Client: What is the starting design, and how does it sit on its target?

The target is a putative bacterial pterin-4-alpha-carbinolamine dehydratase: MAADLLSVEEIDEALLTLDGWEVVDDSIRRELEFDDFMEAIDFITRIAVYAEEMDHHPEIRNVYNIVSLALTTHDAGGLTQKDFDLALKIDIEA

The binder is a nanobody, numbered sequentially along its chain: QVQLVESGGGLVQPGGSLRLSCAASGSIIELYSNGWYRQAPGKQRELVAHIGVKGVTYYADSVKGRFTISRDNAKNTVYLQMNSLKPEDTAVYYCNERRSVPVSGSSSRYRVTSSWGQGTQVTVSS

Predicted complex (target, then binder):
């Protein structure tokens, strides 16, 4: 049912493969600024493909050209490998 | 300003190999991530391979085991080695470079910038 929660050491190691993400409570978060609203929406659309493929979805907040993302595994109550796998795919698009 | 110059495309028989190159000017490659995308006529551009700032690689399922992305920091060049080519690999291949840098006055917000090459045609045909 739930994926295995990562230990602090596992989280630290997984963060080495990412750029610009920070741990906040039980989540990892990233905030991106684009040239305009349409580029922000285009980015959201591109990462939505990865989220659907994985059946694992980020919290997305968009205000004009700013996109704020948070990832966590609700069923596990914290961070799992799924969060970092999706974050890596998101970084491809950012 | 970053400029990307692609080379290595061409006509090749099924089962053959090609090596694409993407030379970058005016960048420090270790601060950028790089990708190869392709677009066949009538289709959307799709990611083929990606190499992150820290060197972690990603491949589309359709090319895993056949294609390899690599980066030569000394030459500011990114490569795509394409082996066991199939007719469905026929497309225009584009290289891409992206940079996410912290926004001044913010510890958590990053500005995204992106550069694209002109594209190089790869045709796999008998």
């Amino acid at each position: 049912m739930a994926a295995d929660l990562l230990s602090v050491e596992e989280i630290d190691e997984a963060l080495l493969t990412l750029d610009g993400w920070e741990v906040v409570d039980d989540s990892i978060r990233r905030e991106l600024e684009f040239d305009d609203f349409m580029e922000a929406i285009d980015f959201i659309t591109r990462i939505a493909v990865y989220a659907e493929e994985m059946d694992h979805h980020p919290e997305i907040r968009n205000v004009y050209n700013i996109v704020s993302l948070a990832l966590t595994t609700h069923d596990a109550g914290g961070l799992t490998q799924k969060d970092f796998d999706l974050a890596l795919k998101i970084d491809i698009e950012a | 300003q970053v400029q990307l110059v692609e080379s290595g495309g061409g006509l090749v028989q099924p089962g053959g190999s090609l090596r694409l190159s993407c030379a970058a000017s005016g960048s420090i490659i270790e601060l950028y991530s790089n990708g190869w995308y392709r677009q066949a006529p009538g289709k959307q551009r799709e990611l083929v391979a990606h190499i992150g700032v820290k060197g972690v690689t990603y491949y589309a399922d359709s090319v895993k085991g056949r294609f390899t992305i690599s980066r030569d920091n000394a030459k500011n060049t990114v490569y795509l080695q394409m082996n066991s080519l199939k007719p469905e690999d026929t497309a225009v291949y584009y290289c891409n470079e992206r940079r996410s840098v912290p926004v001044s006055g913010s510890s958590s917000r990053y500005r995204v910038t992106s550069s694209w090459g002109q594209g190089t045609q790869v045709t796999v045909s008998s």

Consultant: All structures and binding effects here are computed, with no experimental measurement behind them. The binder's CDR3 runs alongside a target strand, where Y110 and V112 make backbone hydrogen bonds with target E31 and E33. Binder R109 forms a salt bridge with target E31, and R111 with E33 and D35. Framework L47 and CDR2's H50 and Y58 lie against the target's helical I92, while binder K54 hydrogen-bonds to the backbone of target L16 and L18.

Client: What does the binder substitution R98K do?

Consultant: The modelled interface improves, making this the running best. In CDR3, the arginine bonded to the backbone of target I92 and paired with E93, but sat near the target's positive R46. Lysine keeps only the packing on target E93 and A94, while binder Y58 gains a hydrogen bond to target K89. Easing the repulsion may outweigh the lost bonds.

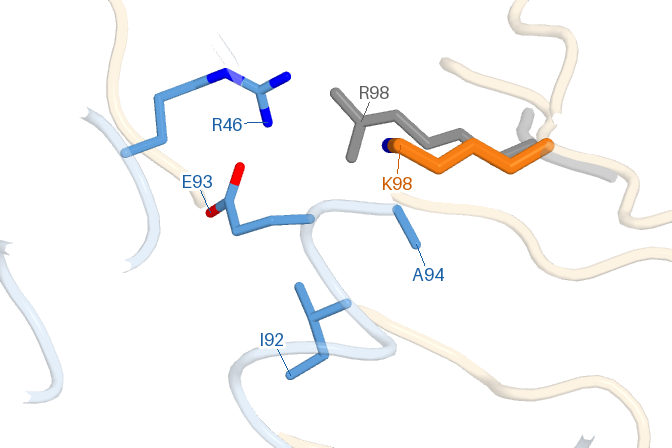
R98K, with the old side chain in gray, the new one in orange and target R46, I92, E93 and A94 in blue. Dashes in these pictures mark polar contacts in a single prediction; some don't hold up in repeat predictions, and the text doesn't count them.

Client: What about V53I?

Consultant: The modelled interface is essentially unchanged, so valine stays. This CDR2 residue only grazed target D19, and the longer isoleucine rests against it. Extra hydrocarbon beside a charged loop residue probably offers little.

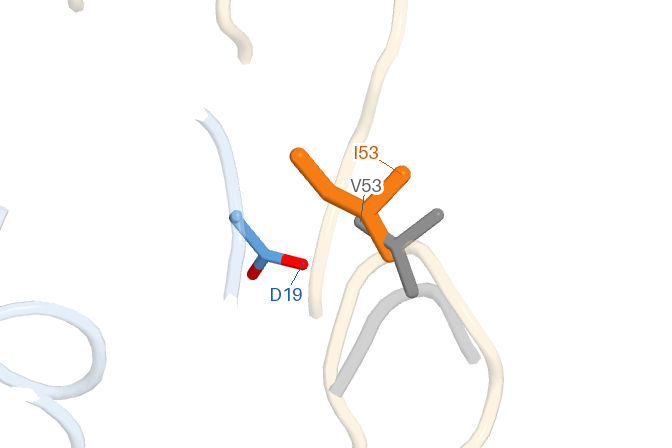
V53I beside target D19.

Client: How does Y58E fare?

Consultant: It is computed to be neutral and is not kept. The CDR2 tyrosine hydrogen-bonded to target K89 and lay against K89 and I92. Glutamate touches target L88 and I92 instead, with no salt bridge to K89, so one set of contacts seems to stand in for another.

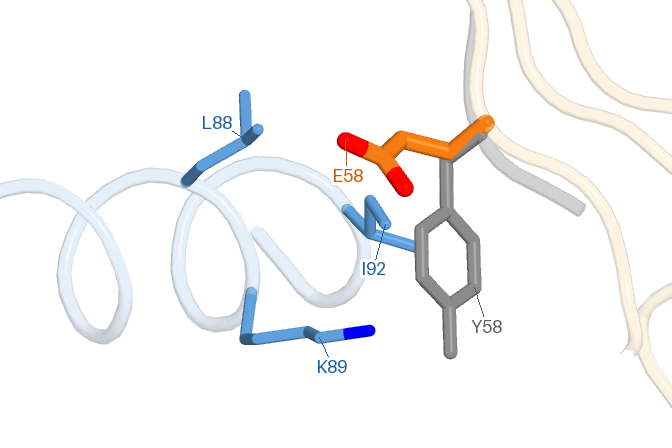
Y58E with target L88, K89 and I92.

Client: What happens with S107E/R109K?

Consultant: The modelled interface deteriorates sharply, and the pair is discarded. In CDR3, S107 had no consistent contact, whereas R109 lay across target E31, E33 and I66 and bridged to E31. The variant has no reliable predicted placement. Lysine may be a poor substitute for arginine's broad, flat tip, but the added glutamate could also be responsible.

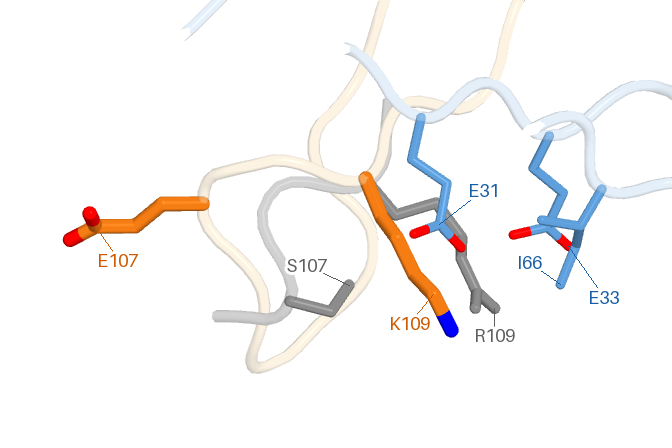
S107E/R109K near target E31, E33 and I66.

Client: And S107K/V112T?

Consultant: That pair is computed to be unfavorable, so the running best stands. Binder V112 made a backbone bond with target E33 and rested against F34; now the binder's position is uncertain. Threonine has valine's shape but brings a hydroxyl to a greasy spot. That could be costly, though its effect cannot be separated from the lysine's at 107.

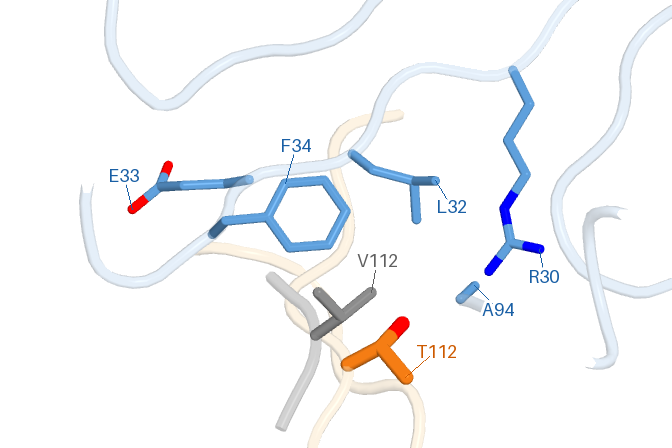
V112T, from the S107K/V112T pair, with target R30, L32, E33, F34 and A94.

Client: What does V112F do?

Consultant: It is computed to be strongly unfavorable and is dropped. No dependable arrangement replaces valine's contacts with target E33 and F34. Phenylalanine is hydrophobic too, so I infer that shape matters: the ring may not fit where the two backbones pair.

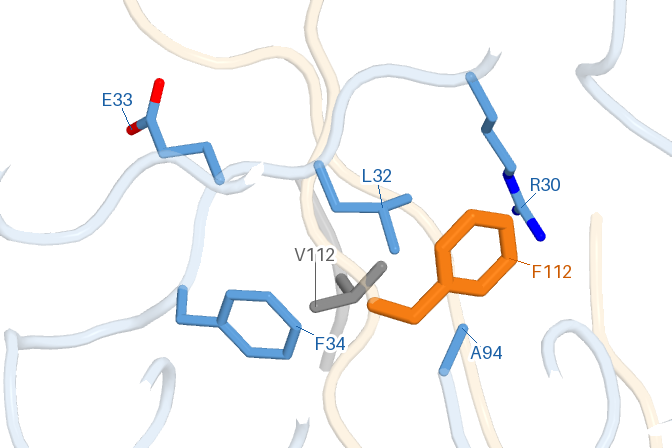
V112F laid onto the earlier design's pose, with target R30, L32, E33, F34 and A94.

Client: How about V112R?

Consultant: With arginine the modelled interface deteriorates, and valine remains. The prediction does not settle on a binding position. A long, charged side chain presumably suits the space beside target F34 poorly, and valine's branching also favors a strand conformation.

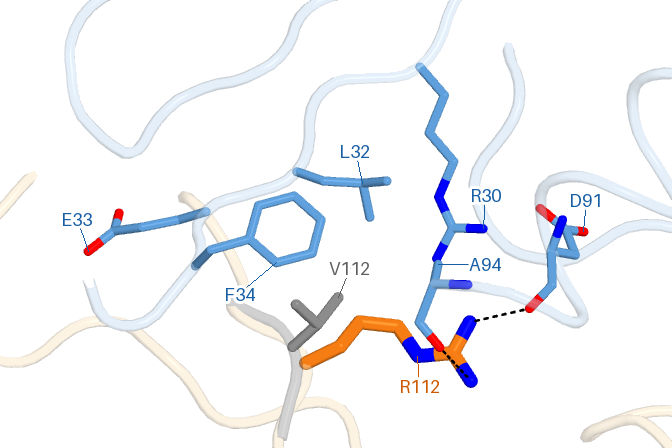
V112R among target R30, L32, E33, F34, D91 and A94.

Client: What is the result of R109F?

Consultant: The substitution is computed to be unfavorable and is left behind. Phenylalanine offers a flat surface but cannot reproduce the salt bridge to target E31, and the docking becomes uncertain. This isolates position 109, suggesting that arginine's charge and shape suit the acidic strand.

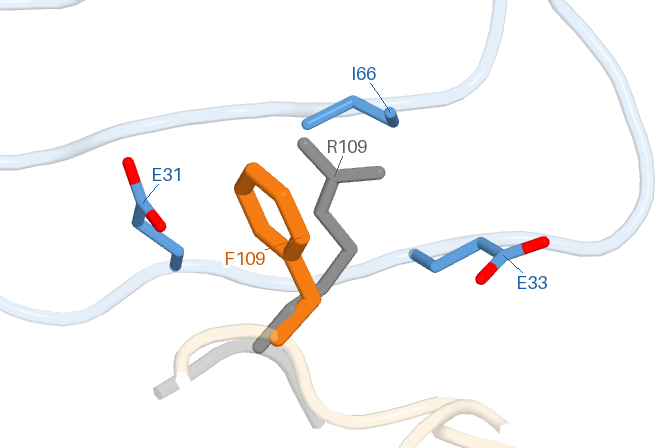
R109F facing target E31, E33 and I66.

Client: What comes of R109K/R111Y?

Consultant: The modelled interface deteriorates greatly, so neither is adopted. These CDR3 arginines together bridged to target E31, E33 and D35, and the variant cannot be placed with confidence. Tyrosine removes one positive charge and lysine reshapes the other, which probably weakens the match to this acidic patch. Their separate shares are unknown.

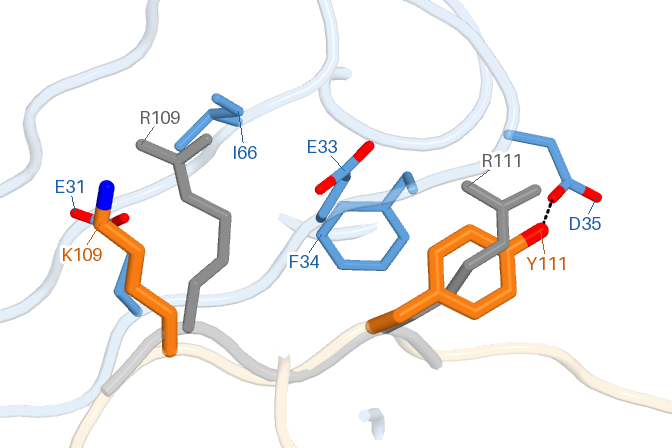
R109K/R111Y with target E31, E33, F34, D35 and I66.

Client: What about G55D/Y110E?

Consultant: This pair is computed to be favorable and joins R98K in the running best. Position 55, in CDR2, makes no lasting contact before or after. At binder 110, glutamate gives up tyrosine's packing on target G20, keeps the backbone bonds to E31 and E33, and gains a salt bridge with R30, although the negative D19 is close. The bridge may help, but neither substitution is tested alone.

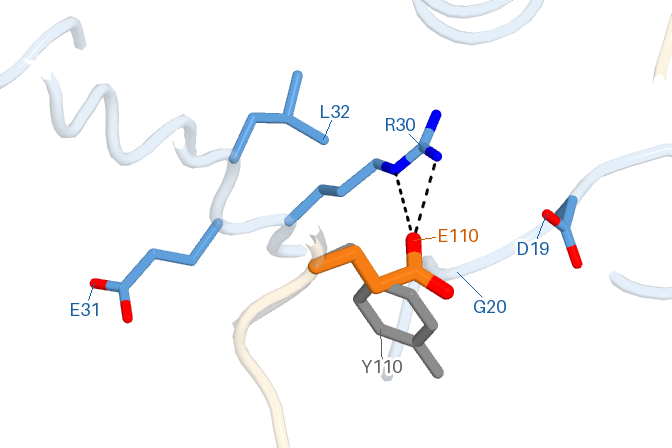
Y110E, from the G55D/Y110E pair, with target D19, G20, R30, E31 and L32.

Client: How does S100F turn out?

Consultant: The modelled interface improves greatly, and F100 is carried forward. The CDR3 serine only brushed target D19 and R30, whereas phenylalanine settles against L32 and A94. Covering these nonpolar side chains probably explains the gain. It comes despite binder L47 losing its contact with target I92, binder K54 its bond to target L16, and binder K98 its packing on target E93.

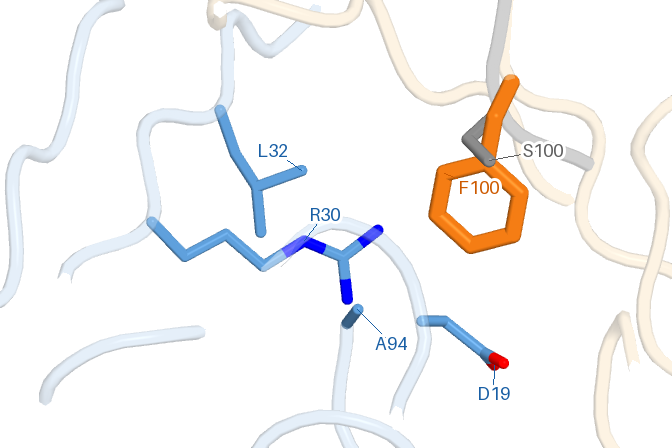
S100F with target D19, R30, L32 and A94.

Client: And Y32N/Y58E?

Consultant: Together they are computed to be neutral, leaving the running best as it is. Binder position 32, in CDR1, has no stable target contact with either side chain. Position 58 shifts from target K89 to L88 while staying on I92. Binder R111 also loses its bridge to target D35, apparently without a net cost.

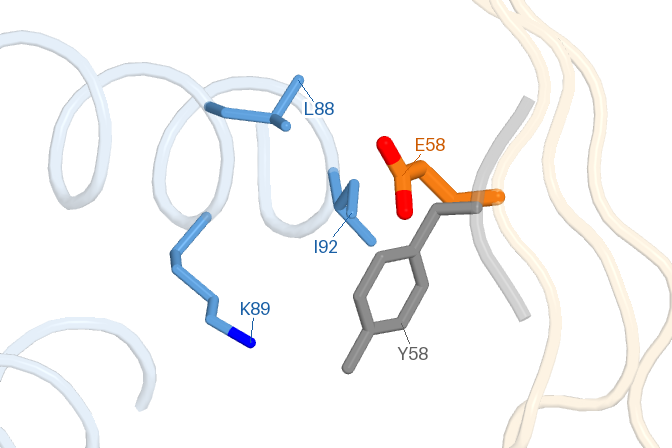
Y58E, from the Y32N/Y58E pair, beside target L88, K89 and I92.

Client: What does S108T/E110F do?

Consultant: The modelled interface holds about level, so the pair is not kept. In CDR3, threonine turns serine's glancing contacts into packing on target E22 and a backbone bond with E31. Phenylalanine trades the bridge to target R30 for packing on G20, preserving its backbone bonds. Binder K54 gains a bridge to target D19, and binder V112 reaches target A94. The R30 bridge thus looks replaceable, at least alongside these gains.

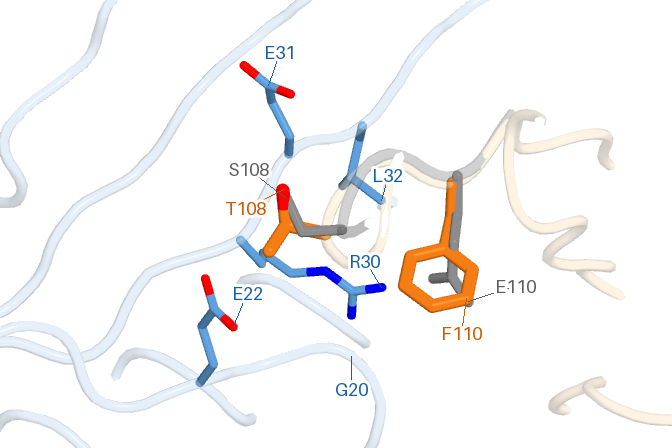
S108T/E110F with target G20, E22, R30, E31 and L32.

Client: What about Y58E alone on the current running best?

Consultant: It is computed to make no appreciable difference, and tyrosine stays. Packing on target K89 and I92 again becomes packing on L88 and I92. The shared contact with I92 may be all this position needs.

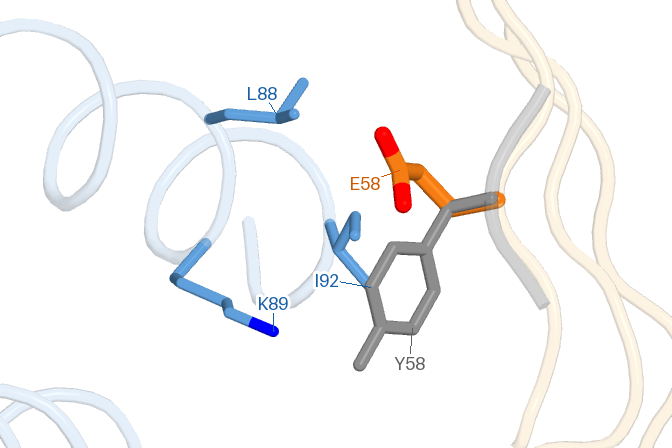
Y58E against target L88, K89 and I92.

Client: How does K98I/R109N fare?

Consultant: The combination is computed to be highly unfavorable and is set aside. Binder K98 was by now bonding to the backbone of target I92 and touching A94, while R109 bridged to target E31. Both positive charges go, and no trustworthy placement emerges. Asparagine is short and neutral, which fits the earlier trouble at 109, but isoleucine may contribute too.

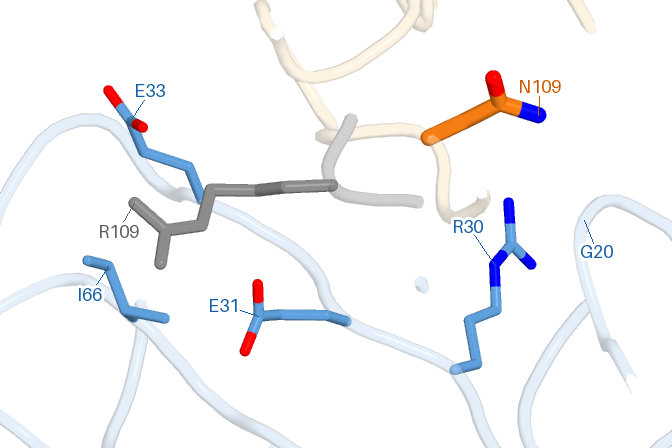
R109N, from the K98I/R109N pair, laid onto the earlier design's pose with target G20, R30, E31, E33 and I66.

Client: What happens with K54I?

Consultant: The modelled interface deteriorates severely, so lysine is retained. This CDR2 residue hydrogen-bonded to the backbone of target L15 and L18 and lay against L18; with isoleucine the binding position is unresolved. Lysine's amine can satisfy exposed carbonyls at the end of a helix, and a hydrocarbon side chain cannot, which likely explains the loss.

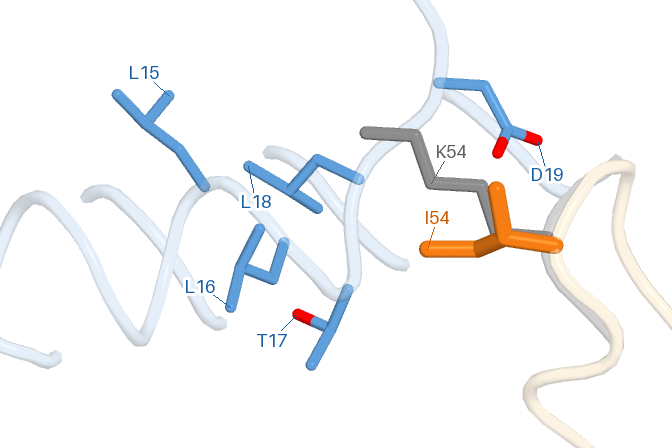
K54I laid onto the earlier design's pose, with target L15, L16, T17, L18 and D19.

Client: And E110D?

Consultant: The modelled interface stays much the same, and glutamate remains. The shorter aspartate keeps the bridge to target R30 and the backbone bonds to E31 and E33, but sits near the like-charged D19. Binder S108 gains a backbone bond with target E31, while binder V112 loses its packing on target F34. Either acid seems able to serve.

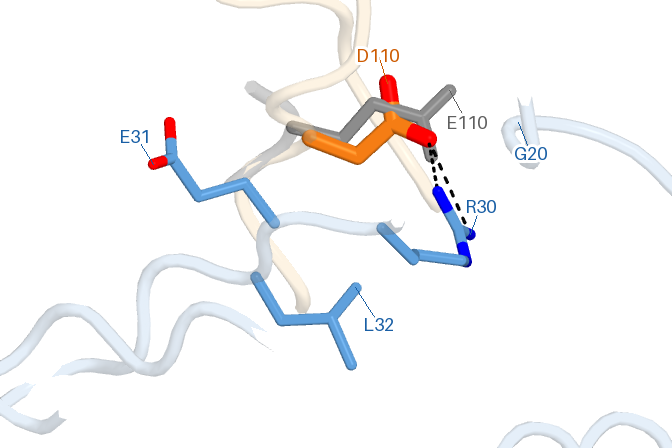
E110D with target G20, R30, E31 and L32.

Client: Which design comes out best overall?

Consultant: The one carrying G55D/R98K/S100F/Y110E. Its modelled interface is confidently placed and greatly improved over the start.

Its sequence is: QVQLVESGGGLVQPGGSLRLSCAASGSIIELYSNGWYRQAPGKQRELVAHIGVKDVTYYADSVKGRFTISRDNAKNTVYLQMNSLKPEDTAVYYCNEKRFVPVSGSSSRERVTSSWGQGTQVTVSS

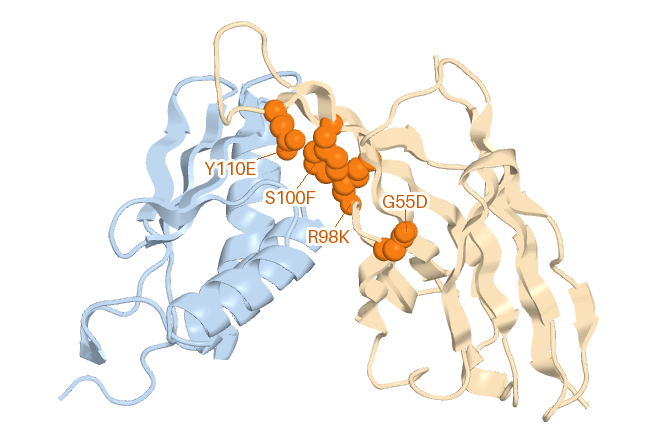
The whole final complex, with the target in pale blue, the binder in pale orange and the side chains that differ from the start as orange spheres.

Client: What does this target want from a binder?

Consultant: The predictions favor a CDR3 that pairs backbone to backbone with target E31 and E33. Along it, they favor compact, nonpolar valine at binder 112 against target F34, and arginine at 109 facing target E31. Arginine at 111 complements target E33 and D35, though it is never varied alone. Phenylalanine at binder 100, covering target L32 and A94, gives the largest predicted gain. Lysine is favored at binder 54 for the backbone of target L15 and L18, and over arginine at 98, beside the target's end.

Binder 53 accepts valine or isoleucine, 58 tyrosine or glutamate, and 110 either acid or, together with T108, phenylalanine. What the predictions disfavor is bulk or charge at 112, loss of the arginine at 109, and a hydrophobic replacement for the lysine at 54.